A nanobody against coactosin-like protein

The target is a coactosin-like protein from sea cucumbers of the order Aspidochirotida, possibly a single domain of it. Its site is an acidic surface where helices and loops flank a beta strand.

Target sequence: MSPNIDTDGIYQAYTDVRDDNNETAWALVKYAEDKSMVLHGVGTDYEEMISGLQEDERAYGYVRLVVGDELSKRVKFALITWIGPSVSPMKKAAVSTDKGTIKSVFQQFQIEVQADDLRELKKSELEALIRKAGGANYGTGVRD

Starting nanobody: EVQLVESGGGLVQAGGSLRLSCVASGITVENRPMAWYRQPPGNERDWVATILGSRTYYADSVKGRFTVSRDNAKNTLYLQMNSLEPEDTATYYCWDFTNRIWGQGTLVTVSS

Computed backbone of the complex, before any changes:
Amino acid sequence: MSPNIDTDGIYQAYTDVRDDNNETAWALVKYAEDKSMVLHGVGTDYEEMISGLQEDERAYGYVRLVVGDELSKRVKFALITWIGPSVSPMKKAAVSTDKGTIKSVFQQFQIEVQADDLRELKKSELEALIRKAGGANYGTGVRD
Amino acid sequence: EVQLVESGGGLVQAGGSLRLSCVASGITVENRPMAWYRQPPGNERDWVATILGSRTYYADSVKGRFTVSRDNAKNTLYLQMNSLEPEDTATYYCWDFTNRIWGQGTLVTVSS
């Protein structure tokens, strides 16, 4: 029972977000009325992507983040799954299977975040999760 | 002061065409990340198209029928709408990602 997905349009946006020579910084996917997953936004400003998330909808965001200090900045990518707090239980349950479909297109990312509260999606929170996930790679302590 | 002014909306029969304009002042449209959105009556604002440098992106519902472009000499963003359907009825807005501003909108009504 795989949902329909506009793979070509979404994949093009995905590759543009990953391209260091492209200023595209995020791609947003939502469900159309026929329940297919379709591209719903592309842009540069993270806060604009977040402003498009509604209480009554599901959405999948792929976002480019720059983390680190002035001397060791790194580009990292996050997959965001938004399940608005007003989404019905049936639609919420469908997200667990639909994630596999979206991950077949949004293939490479350092962190995955599922949220139902916009406070969980502050850019600083995502950056902190990326640093935590990469701690062992940067020679940090054993707290990971 | 940065302003976006949309125009070109109106009443059109299904199957027809319109070209919307978004004239910018206080900024240049060249290489600027910009978008078109629309708000159908009684519904929330929906994404239509984004232009970033030389790349264009379209909502699935308009792909193949709508084309976004810009004329740098006139500092204007365009939306060419072909094969219009009643479902395209909406107020259309242009958006500047950099300054986070909307235009006032232009109403498109497509009759069957």

Numbering runs sequentially along each chain and follows no antibody scheme. All structures and changes in binding described here are computed, and none is measured.

At the start, the binder's CDR2 loop lies against target Ala13, Asp16, Thr24 and Val42. Its CDR1 touches target Thr44, and its CDR3 reaches target Asp45 and Glu48. Binder Trp47, in the framework, rests on the target strand from Leu39 to Gly41. Each variant makes one substitution in the current lead and is compared with it.

What does Gly53 to Ala do in the binder's CDR2?

Prediction: The variant is superior by the score and becomes the current lead. Glycine has no steady contact, whereas alanine makes a backbone hydrogen bond to target Glu23, and binder Leu52 now packs against that glutamate too. The methyl group may steady the loop by restricting its backbone.

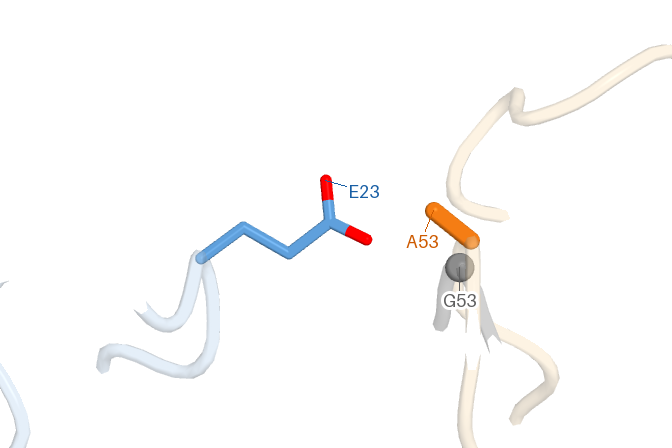
Gly53 to Ala beside target Glu23, with the old side chain gray, the new one orange and target residues blue. Here and below, any dashes link polar atoms that lie close in one sampled model; the discussion ignores those that don't recur across predictions.

How does Tyr57 to Lys fare, further along the binder's CDR2?

Prediction: Binding is predicted to diminish sharply. The tyrosine packs against target Ala13 and Val42 and hydrogen bonds to target Asp16, while the lysine variant has no reliable pose. A positive charge might suit the aspartate, but apparently cannot make up for the ring.

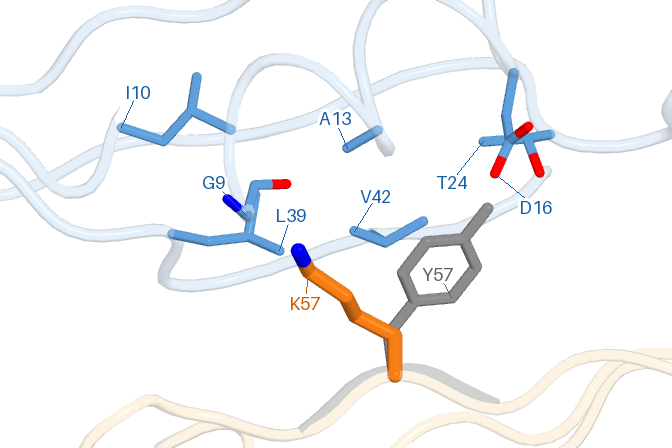
Tyr57 to Lys, laid onto the earlier pose, with target residues including Ala13, Asp16 and Val42.

What follows from Phe97 to His in the binder's CDR3?

Prediction: The effect is negative. Phenylalanine lies against target Gly43 and Glu48, and with histidine the complex cannot be modelled with confidence. A smaller, more polar ring probably covers this surface less well.

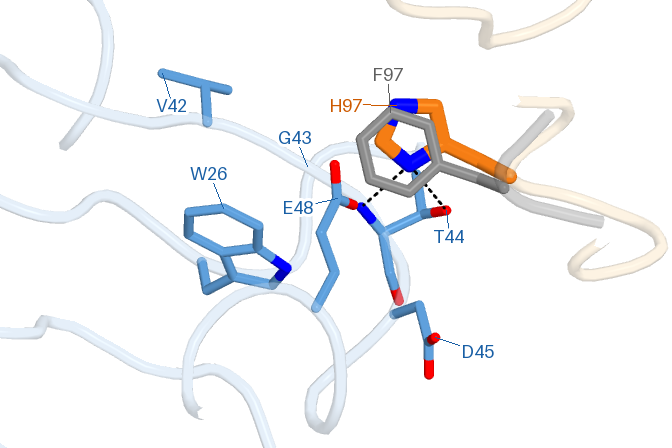
Phe97 to His, with target residues including Trp26, Gly43 and Glu48.

What about Tyr57 to Met in the binder?

Prediction: This variant is far inferior by the score, and its placement is uncertain. Methionine is hydrophobic enough for target Ala13 and Val42, but has neither a flat ring nor a hydroxyl for target Asp16.

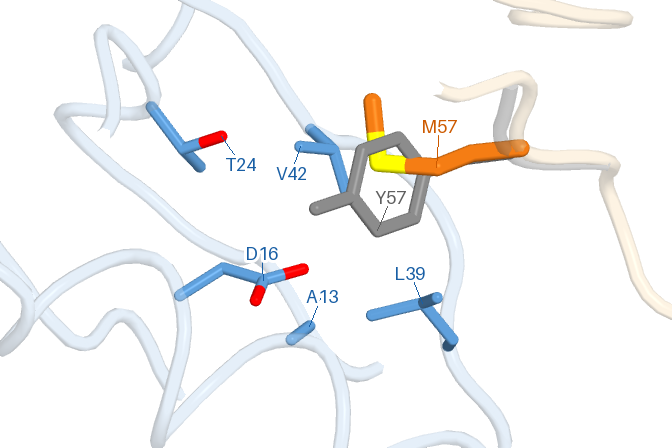
Tyr57 to Met, laid onto the earlier pose, with target residues including Ala13, Asp16 and Val42.

And binder Tyr57 to Val?

Prediction: The effect is strongly negative, with no dependable pose. Short, branched valine probably cannot span the distance from target Val42 to Asp16, and its side chain forms no hydrogen bonds.

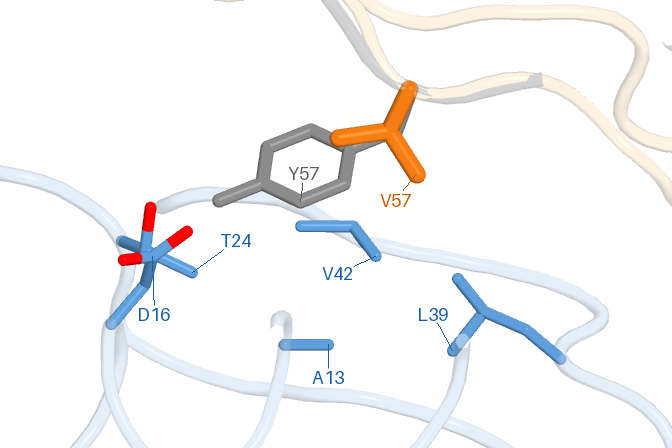
Tyr57 to Val, laid onto the earlier pose, with target residues including Asp16, Thr24 and Val42.

What happens with Arg100 to Trp in the binder's CDR3?

Prediction: The substitution is predicted to diminish binding greatly. Arginine forms a salt bridge with target Asp45 and packs against it and Glu47, while the tryptophan variant cannot be placed confidently. In this pose, a bulky neutral ring seems a poor partner for the acidic patch.

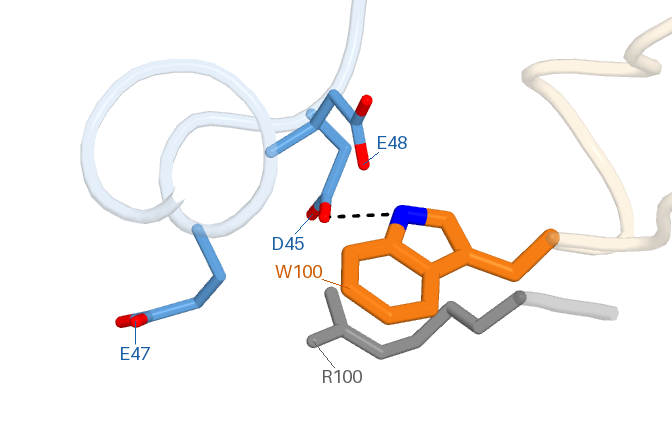
Arg100 to Trp, with target Asp45, Glu47 and Glu48.

How does Tyr57 to Gln compare in the binder?

Prediction: By the score it is much inferior, and no trustworthy pose emerges. Glutamine could in principle donate a hydrogen bond to target Asp16, so that ability alone seems insufficient without the tyrosine's reach and packing surface.

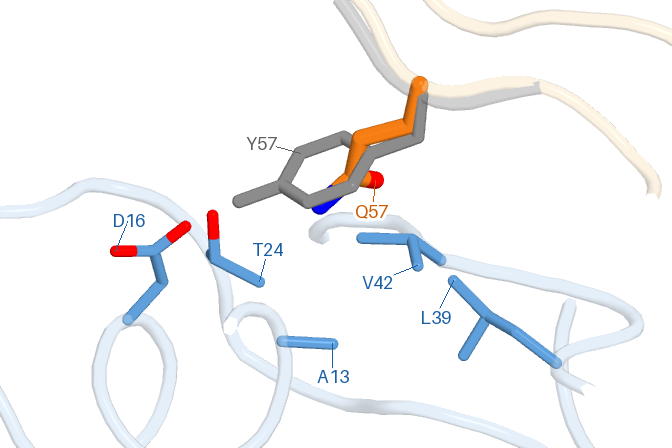
Tyr57 to Gln, laid onto the earlier pose, with target residues including Ala13, Asp16 and Val42.

What comes of Leu52 to Tyr in the binder's CDR2?

Prediction: A large negative effect is expected. Leucine fits against target Glu23 and Thr24, and with tyrosine the binding geometry becomes uncertain. A long, rigid ring may be hard to accommodate beside this target loop.

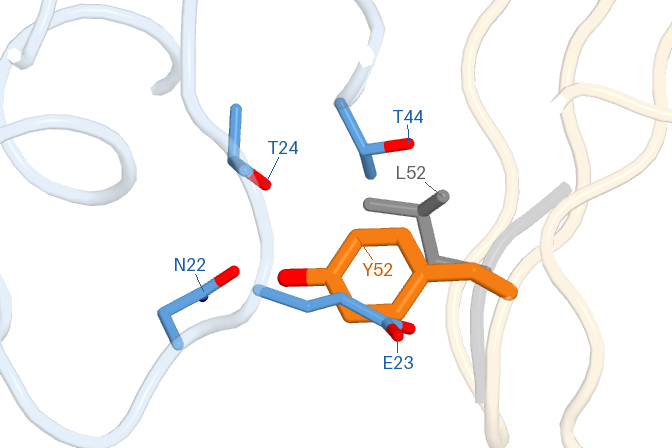
Leu52 to Tyr, laid onto the earlier pose, with target Asn22, Glu23, Thr24 and Thr44.

What does Pro33 to Asn bring to the binder's CDR1?

Prediction: It is predicted to boost binding greatly, and this variant becomes the current lead. Proline only packs against target Thr44. Asparagine hydrogen bonds to target Thr44 and Glu48 and also packs against the glutamate, so its amide appears well matched to these polar neighbours.

The pose shifts as well. Binder Tyr37 gives up its hydrogen bond to target Glu48 for one to the backbone of target His40, against which it also packs. Hydrogen bonds from binder Asp46 to target His40 and from binder Thr50 to the backbone of target Val42 disappear, and binder Glu44 comes near the like charge of target Glu57. The gain may reflect the whole rearrangement as much as the new amide.

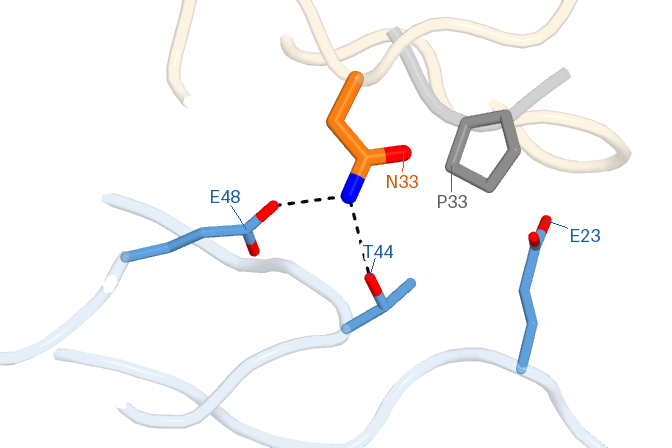
Pro33 to Asn, with target Glu23, Thr44 and Glu48.

In this pose, what is the effect of binder Tyr57 to Ala?

Prediction: It is strongly negative. The tyrosine now hydrogen bonds to target Asp16 and Thr24 and packs against both, as well as Val42. A methyl group can supply little of that, and the alanine variant has no credible pose.

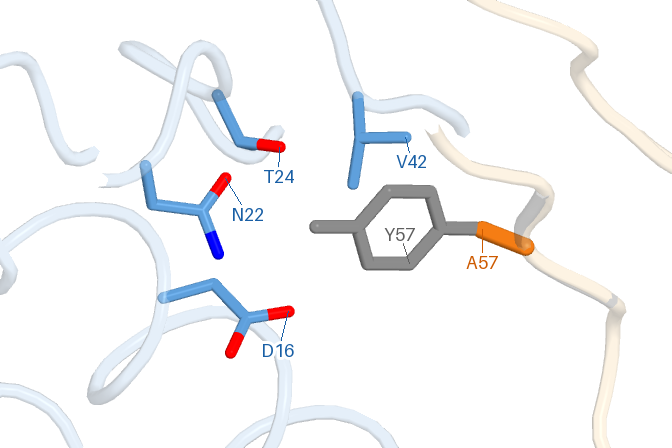
Tyr57 to Ala, laid onto the earlier pose, with target Asp16, Asn22, Thr24 and Val42.

Where does Arg55 to Tyr, in the binder's CDR2, leave the design?

Prediction: It is far inferior by the score. Tyrosine keeps the backbone hydrogen bond to target Glu23 and the packing against target Asn22, adding a hydrogen bond to Asn22 and packing against Glu23. However, arginine's salt bridge to target Asp16 is gone, as is a hydrogen bond from binder Ser54 to target Glu23. The new contacts apparently count for less than these.

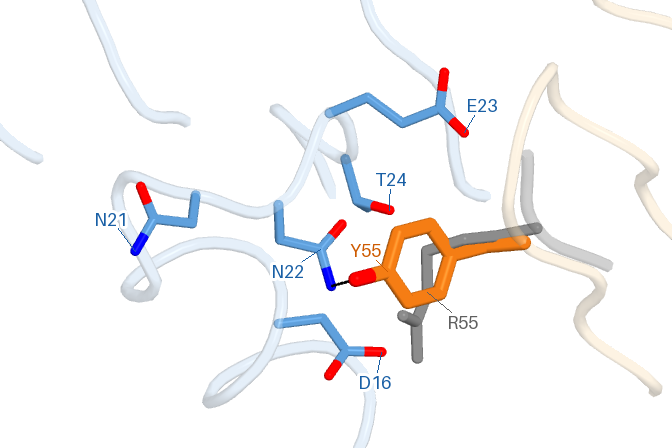
Arg55 to Tyr, with target residues including Asp16, Asn22 and Glu23.

What of Ala53 to Thr in the binder?

Prediction: Binding is predicted to diminish substantially. Alanine only grazes target Glu23 in the current lead, and threonine makes a backbone hydrogen bond to it, so the contacts do not explain the loss. Branching close to the backbone may strain the loop.

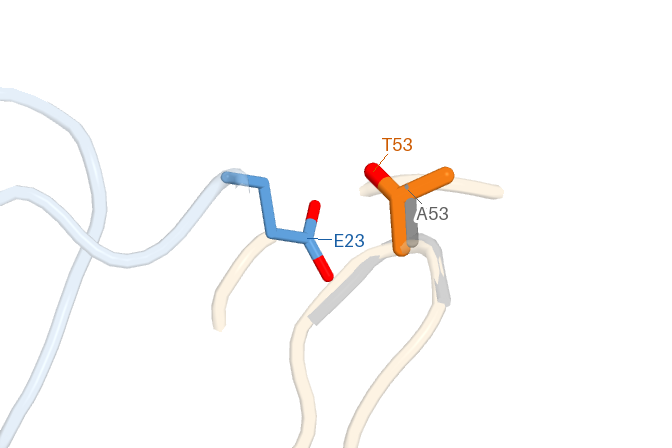
Ala53 to Thr beside target Glu23.

How does the binder respond to Arg100 to Tyr?

Prediction: The variant is about level by the score, and the current lead stays. Both side chains pack against target Ser51. The arginine no longer has its salt bridge to target Asp45, which may explain why an aromatic ring is tolerated here when tryptophan was not earlier, though the rings differ too.

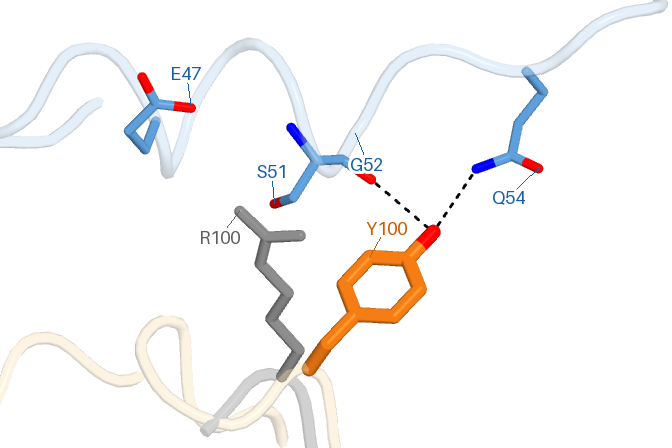
Arg100 to Tyr, with target Glu47, Ser51, Gly52 and Gln54.

What results from Phe97 to Trp in the binder?

Prediction: The effect is positive, and the variant becomes the current lead. Tryptophan keeps phenylalanine's packing against target Trp26 and Glu48 and extends it to Gly52. Taken with the histidine result, this suggests that the patch favors a broad, largely nonpolar ring.

Other contacts adjust. Binder Asn33 trades its hydrogen bond to target Thr44 for one to the backbone of target Val42, and binder Arg55 gains packing against target Glu23. Binder Arg45 loses a backbone hydrogen bond to target His40, and binder Leu52 leaves target Thr44.

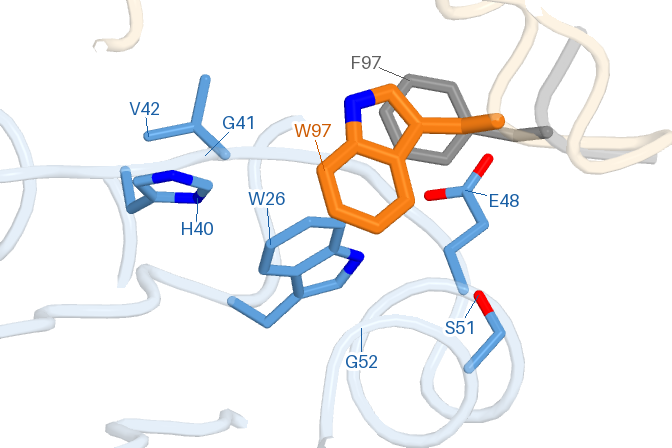
Phe97 to Trp, with target residues including Trp26, Glu48 and Gly52.

What does binder Leu52 to Phe do?

Prediction: It is expected to diminish binding markedly. Phenylalanine retains leucine's contacts with target Glu23, Thr24 and Gly43 and adds Val42 and Thr44, while binder Asp60 comes against target Asp6. Yet binder Ala53 and Ser54 lose their hydrogen bonds to target Glu23. The ring probably displaces CDR2 from that residue, which would also fit the tyrosine result.

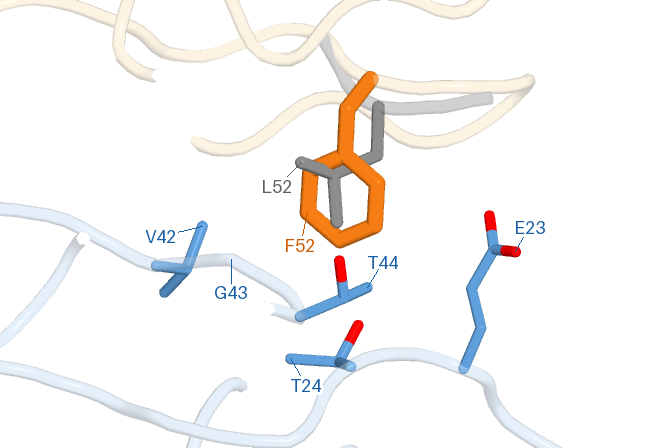
Leu52 to Phe, with target Glu23, Thr24, Val42, Gly43 and Thr44.

And how does binder Ala53 to Lys fare?

Prediction: The effect is essentially neutral, so the current lead is kept. Both residues make a backbone hydrogen bond to target Glu23, and lysine adds no salt bridge. Length seems to be tolerated here better than threonine's branching.

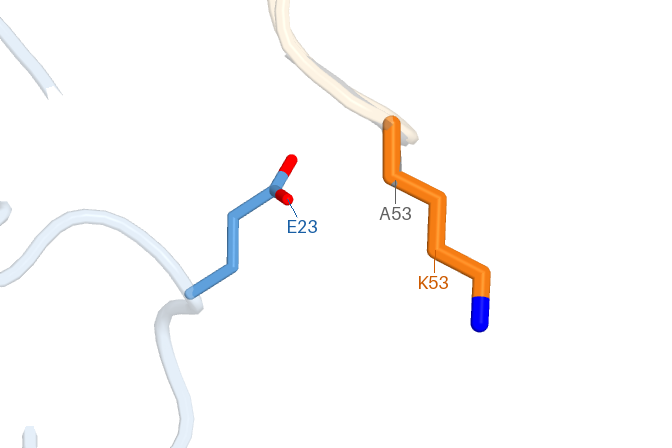
Ala53 to Lys beside target Glu23.

The best design carries Gly53 to Ala, Pro33 to Asn and Phe97 to Trp. It is far superior to the start by the score, and its interface is modelled with confidence.

Final nanobody: EVQLVESGGGLVQAGGSLRLSCVASGITVENRNMAWYRQPPGNERDWVATILASRTYYADSVKGRFTVSRDNAKNTLYLQMNSLEPEDTATYYCWDWTNRIWGQGTLVTVSS

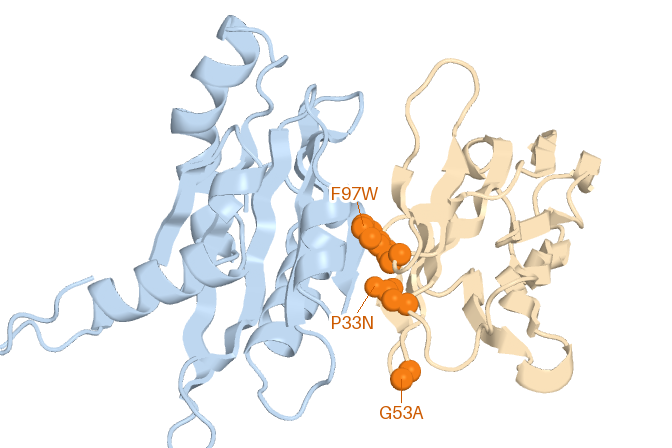
The final complex, with the target pale blue, the binder pale orange and the side chains that differ from the start as orange spheres.

What, then, does this target want? In the binder's CDR2, the predictions favor Tyr57, whose ring and hydroxyl serve target Asp16, Thr24 and Val42, and positively charged Arg55 opposite target Asp16. They favor leucine at 52 and alanine at 53, with lysine tolerated there, leaving binder residues 53 to 55 hydrogen bonded to target Glu23. Elsewhere they favor the small polar amide of binder Asn33 for target Glu48 and the Val42 backbone, and the broad ring of binder Trp97 across target Trp26, Glu48 and Gly52. Framework Tyr37 and Trp47 cover the target strand around His40, although neither is varied.

The predictions argue against Lys, Met, Val, Gln or Ala at binder position 57, aromatic rings at 52, threonine at 53, tyrosine at 55 and histidine at 97. Position 100 accepts arginine or tyrosine in the shifted pose, while tryptophan fares poorly in the earlier one. Extra packing is not favored when it costs the polar links to target Asp16 and Glu23.